Engineer: What is the target?

Analyst: YwnH, a bacterial phosphinothricin acetyltransferase. The site combines a loop with neighboring strands and helices. All structures and changes in binding here are computed, not measured.

Engineer: The target sequence is MSSVVSIRHANRDELAAIVDIYNQSIPKRMATADVEPVSVSSRQAWFDSHHERRPLWVAVKENRVLGWCSLRDFYGRPAYDITAEVAVYIDRDWHGFGVAQYLLRHAINKAPSLGIQTLVAFVFAHNLPSIGLFQKNQFQVWGELPQLARLDKRYVDLTILGLPLNEHRANI

The starting minibinder is DEREELRRFLRRALEGVERHGKDAQEVALFFFQEFVDEFPGNREARRAYRRMRARIDDPDDFADLLRELLEALDQ

For round one, is binding enhanced by R12S, H20Y, V27I and F39Y?

Analyst: Yes, predicted binding is enhanced. In the binder's second helix, Ile27 keeps valine's contacts with target Lys61, Trp94 and Phe97, and its extra carbon reaches Leu66. In the first helix, Tyr20 extends histidine's packing on target Asp93 to Arg64 and Trp94, and hydrogen-bonds to Asp93. Binder Ser12 keeps arginine's hydrogen bond to the target backbone at His95, but not at Asp93, while loop residue Tyr39 grazes target Lys136. Fuller packing may explain the gain. This becomes the parent sequence, the best so far and the base for further edits.

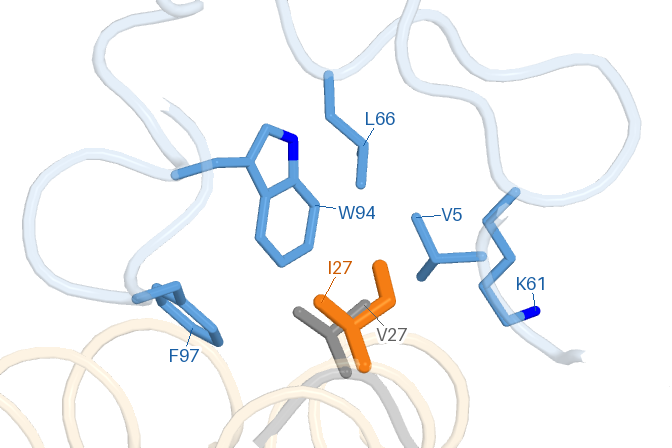
V27I beside target Leu66, Trp94 and Phe97, with the old side chain gray, the new orange and the target's residues blue. These views use one predicted model apiece and draw its polar contacts as dashes; the text counts only contacts that most of the models share.

Engineer: Would E5R, R8E, F31Y and E34L bind better or worse than the parent sequence?

Analyst: Far worse, with no reliable binding mode predicted. Binder Glu5 and Glu34 lose the charges that pair with target Lys136 and Arg105. Binder Phe31 lies against target Val5, Phe97, Gly98, Val99 and Tyr102, a greasy patch where a hydroxyl may be unwelcome. The parent sequence stays.

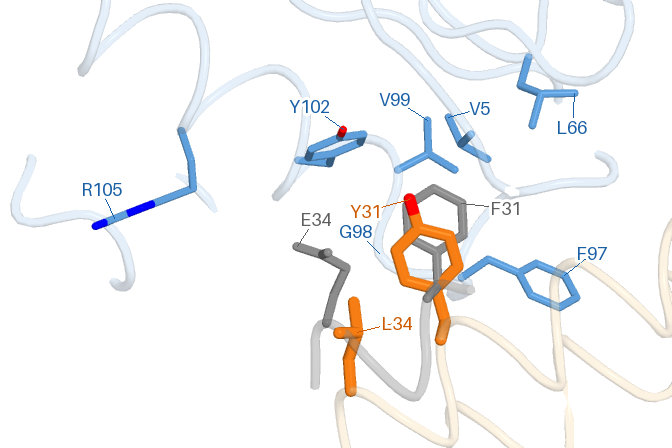
F31Y and E34L near target Phe97, Tyr102 and Arg105.

Engineer: Verdict on F9K, S12E, E26K and F30N?

Analyst: Highly detrimental in the model, which cannot place the binder confidently. Its Phe9 covers target Phe97, and its Phe30 covers Val4, Val5 and Tyr102; polar replacements probably suit neither surface. E26K also turns a partner of target Lys61 into a like charge.

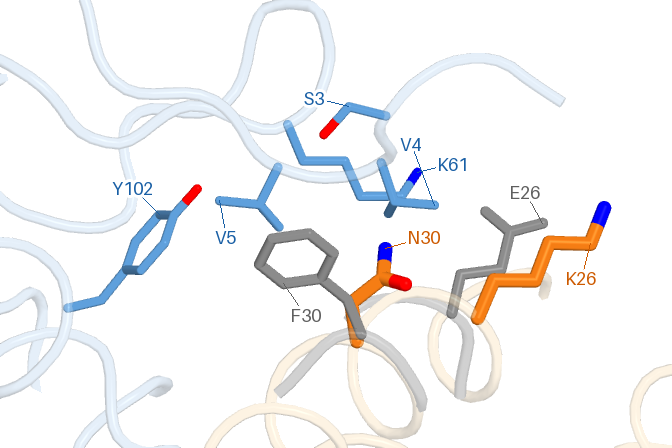
F30N and E26K, overlaid on the parent pose, near target Val5, Lys61 and Tyr102.

Engineer: Do A13Q, D23G and Y39F push affinity up or down?

Analyst: Sharply down, by prediction, with no dependable pose. Glycine removes binder Asp23's salt bridges to target Lys61 and Arg64 and may loosen the helix. Glutamine could also crowd target Phe97, which binder Ala13 only brushes.

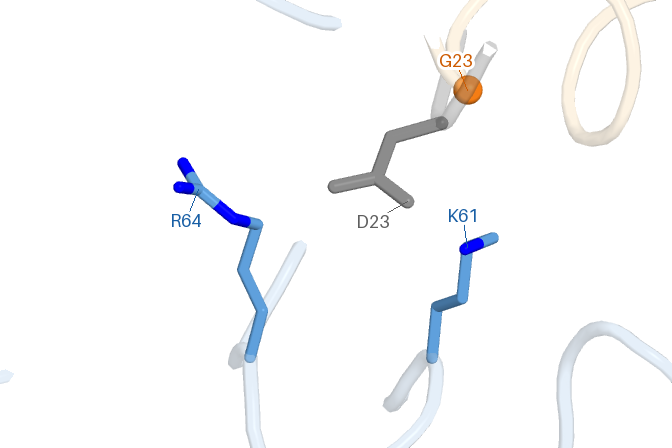
D23G beside target Lys61 and Arg64.

Engineer: Is the effect of R8L, F30M, F31L and E38H positive, negative or null?

Analyst: Strongly negative, and the predicted docking is uncertain. Methionine and leucine remain hydrophobic but may not replace the binder's broad rings around target Val5 and Tyr102. Binder Glu38's salt bridge to target Lys136 is sacrificed too.

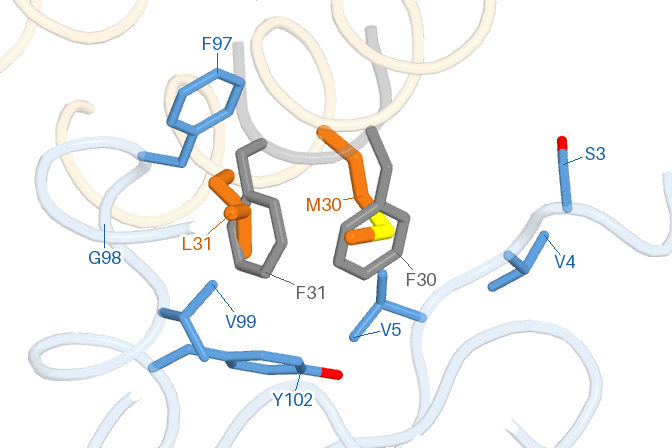
F31L and F30M near target Val5, Phe97 and Tyr102.

Engineer: Is binding enhanced by R19I, E26D and F31L?

Analyst: No, predicted binding is greatly diminished, without a convincing pose. The binder again loses its Phe31 ring, along with Arg19's charge opposite target Asp93, while the acid facing target Lys61 shortens. Any of these could contribute.

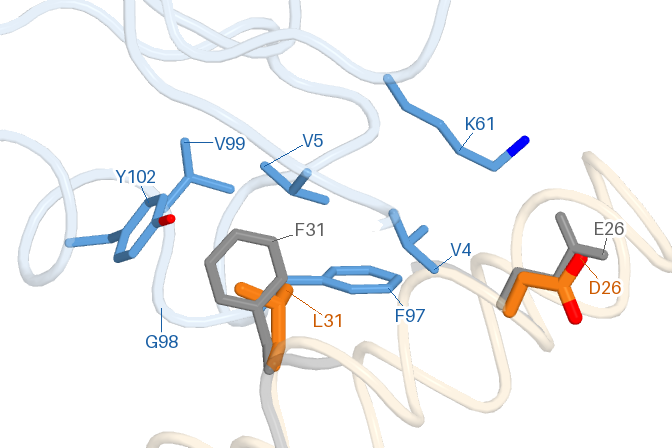
F31L and E26D, overlaid on the parent pose, near target Lys61, Phe97 and Tyr102.

Engineer: Would R19K, D23E and A72D bind better or worse?

Analyst: Better, in the prediction. Binder Lys19 preserves the salt bridge to target Asp93 and adds packing there. The longer binder Glu23 gives up the bridge to target Lys61, but both pairs with Arg64 and lies against it. Binder Asp72 makes no lasting contact. Keeping these charges while adding packing plausibly helps, and all three edits join the parent sequence.

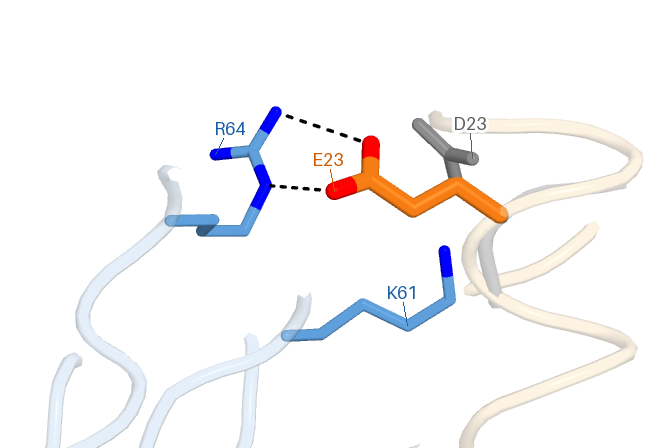
D23E beside target Lys61 and Arg64.

Engineer: Verdict on R8W, A24D and E38V?

Analyst: Very detrimental, as modelled, with no trustworthy complex. Binder Ala24 rests on target Trp94, where aspartate would probably bury a charge. Valine cannot maintain the salt bridge to target Lys136, and tryptophan adds bulk near target Gly96.

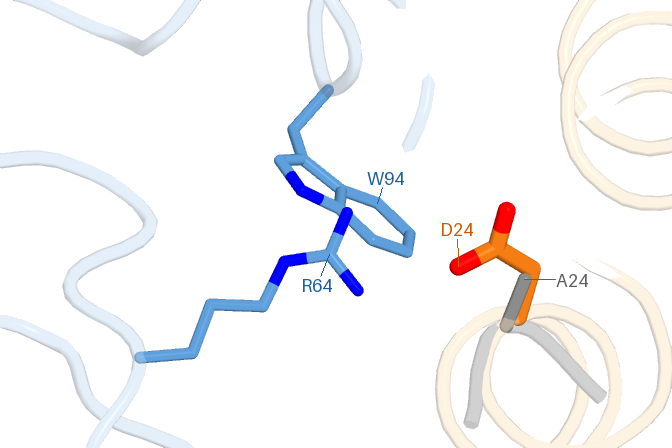
A24D beside target Arg64 and Trp94.

Engineer: Your opinion on F9Q, Y20H and F31V: up or down?

Analyst: Predicted affinity goes far down, and the pose is unresolved. Binder position 20 returns to histidine, while two rings touching target Phe97 give way to a polar chain and a short branched one, likely leaving that hydrophobic surface poorly covered.

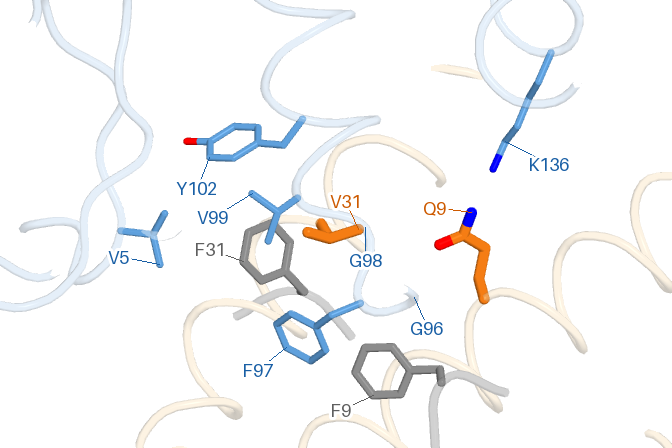
F31V and F9Q near target Val5, Phe97 and Tyr102.

Engineer: Is the effect of E15A, Y20H and R51K positive, negative or null?

Analyst: About null in the prediction, so the parent sequence stands. Binder His20 loses tyrosine's contact with target Arg64 but still hydrogen-bonds to Asp93 and packs against Asp93 and Trp94. The other two positions make no steady target contact. This points toward the lost phenylalanines as the previous round's problem.

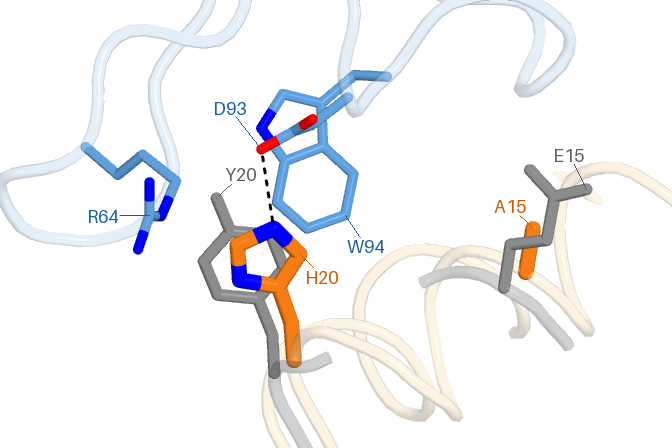
Y20H and E15A near target Arg64, Asp93 and Trp94.

Engineer: Is binding enhanced by F9R, F30L, F31A and Y39W?

Analyst: No, it is predicted to fall steeply, with no settled arrangement. All three of the binder's interface phenylalanines go, presumably stripping cover from target Val5, Phe97 and Tyr102. Any effect of tryptophan in the binder's loop is obscured.

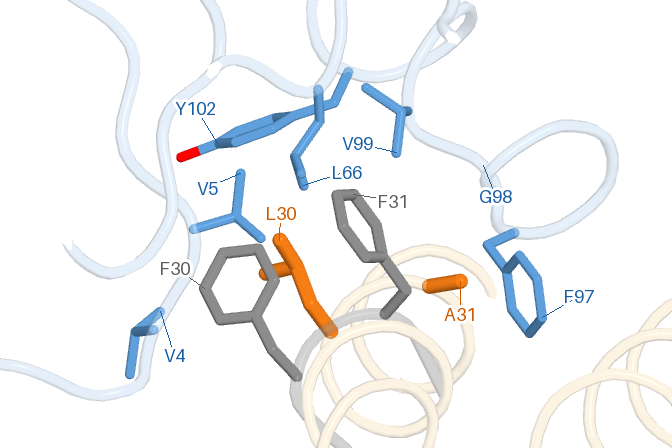
F31A and F30L near target Val5, Phe97 and Tyr102.

Engineer: Would I27A, A28L and F31R bind better or worse?

Analyst: Much worse; the model finds no credible pose. Alanine lacks binder Ile27's reach toward target Leu66 and Trp94, leucine may crowd target Phe97, and arginine brings charge into the nonpolar patch.

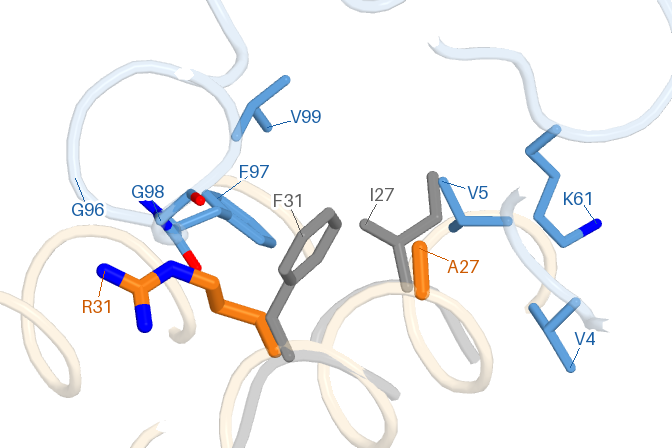
F31R and I27A, overlaid on the parent pose, near target Val5, Lys61 and Phe97.

Engineer: Verdict on G16F, F31Y and E34W?

Analyst: Severely detrimental by prediction, with placement uncertain. Binder Gly16 just touches target Phe97 and may have no room for a ring. Tyrosine again adds a hydroxyl at binder position 31, and tryptophan removes the salt bridge to target Arg105.

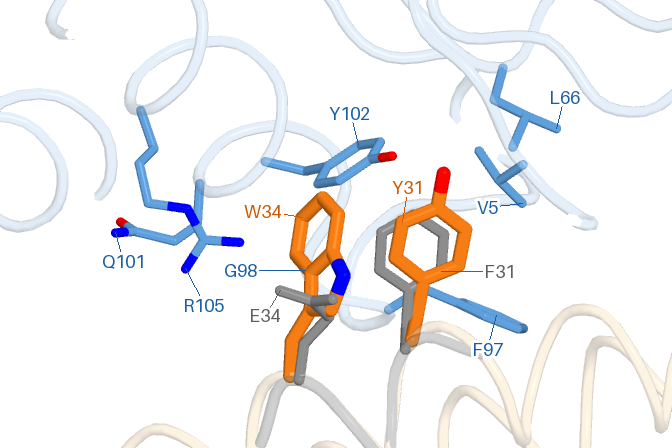
F31Y and E34W near target Phe97, Tyr102 and Arg105.

Engineer: Do K22R, F32A and E34Q push affinity up or down?

Analyst: Up, the model suggests, and this becomes the parent sequence. Binder Gln34 trades the salt bridge with target Arg105 for packing on Tyr102, so that bridge appears dispensable. Binder positions 22 and 32 have no steady target contact before or after. Binder Ile27 gains target Val5, while binder Ala28 leaves target Phe97. A small repositioning may help, but the contacts don't establish the cause.

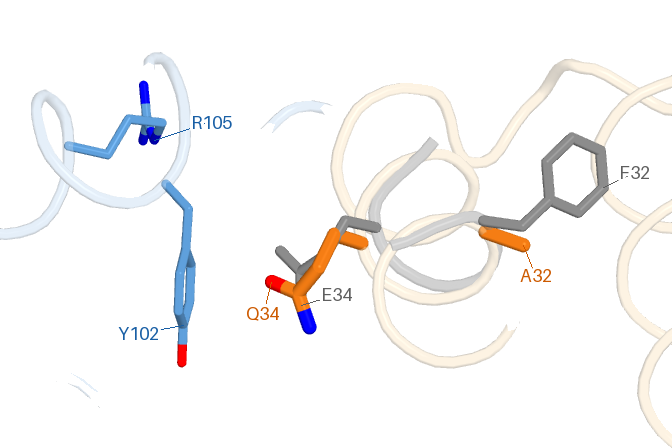
E34Q and F32A near target Tyr102 and Arg105.

Engineer: Is the effect of E5Q, I27Y and E38A positive, negative or null?

Analyst: Heavily negative in the computation, with no firm pose. Both binder acids paired with target Lys136 disappear, and tyrosine may be too large for isoleucine's place among target Val5, Leu66, Trp94 and Phe97.

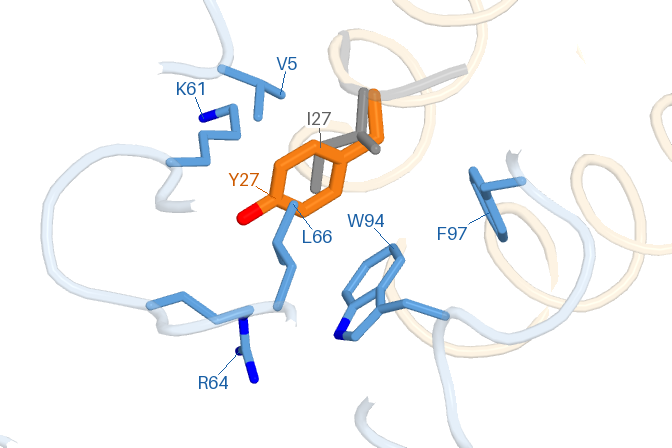
I27Y, overlaid on the parent pose, near target Leu66, Trp94 and Phe97.

Engineer: Is binding enhanced by F9Y, Y20W and E23W?

Analyst: No, predicted binding is much diminished. Binder Tyr9 still touches target Phe97, though binder Ser12 no longer does. Binder Trp20 loses the hydrogen bond to target Asp93 and contact with Arg64. Binder Trp23 gains packing on target Trp94 but forfeits the Arg64 salt bridge. Bulk seems a poor substitute for these polar pairings.

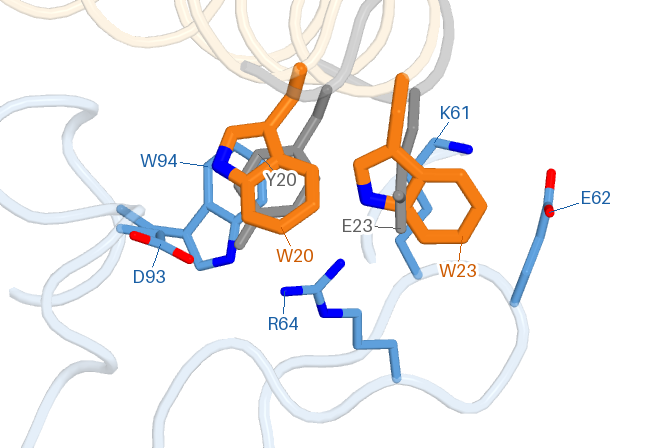
E23W and Y20W near target Arg64, Asp93 and Trp94.

Engineer: Would E23D, E26V, I27N and Y39E bind better or worse?

Analyst: Far worse, with no clear predicted fit. Asparagine puts a polar group in binder Ile27's hydrophobic seat, a plausible cause. The binder also loses Glu26's charge opposite target Lys61 and the Tyr39 hydroxyl that now hydrogen-bonds to target Lys136.

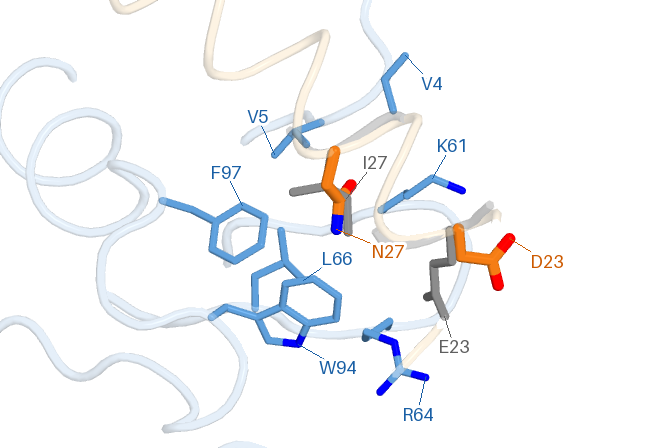
I27N and E23D, overlaid on the parent pose, near target Arg64, Trp94 and Phe97.

Engineer: Verdict on K19S, E23R and E38D?

Analyst: Strongly detrimental, the model says. Binder Ser19 loses target Asp93, and binder Arg23 faces target Arg64 with a like charge. Binder Asp38 pairs with target Arg105 instead of Lys136, while the binder's Tyr39 hydrogen bond and Ile27 contact with target Val5 vanish. Poorer charge matching probably contributes.

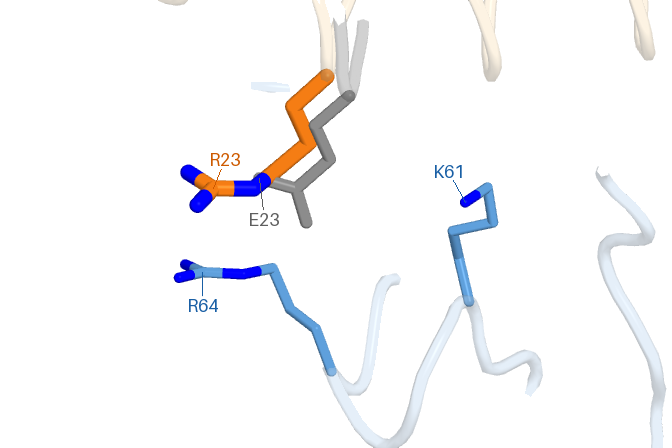
E23R beside target Lys61 and Arg64.

Engineer: Which design is best overall?

Analyst: The one combining rounds one, seven and fourteen. It has a confidently modelled interface and is predicted to bind far better than the start: DEREELRRFLRSALEGVEKYGREAQEIALFFAQQFVDEYPGNREARRAYRRMRARIDDPDDFADLLRELLEDLDQ

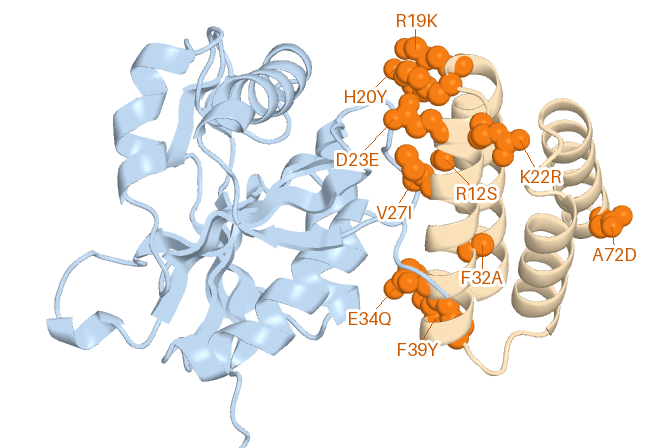
The final complex, with the target pale blue, the binder pale orange and side chains changed from the start as orange spheres.

Engineer: What does this target want from a binder?

Analyst: The predictions favor a hydrophobic center: binder Phe9, Phe30, Phe31 and Ile27 covering the surface around target Val5, Trp94, Phe97 and Tyr102, with small binder residues at 12 and 24 and glutamine at 34. Around it, they favor binder Lys19 and tyrosine or histidine at 20 facing target Asp93, and binder acids at 23 for target Arg64, 26 for Lys61, and 5 and 38 for Lys136. They disfavor replacing Phe31, putting polar or oversized groups in the center, and reversing those charges. Because edits always come in groups, each individual preference remains an inference.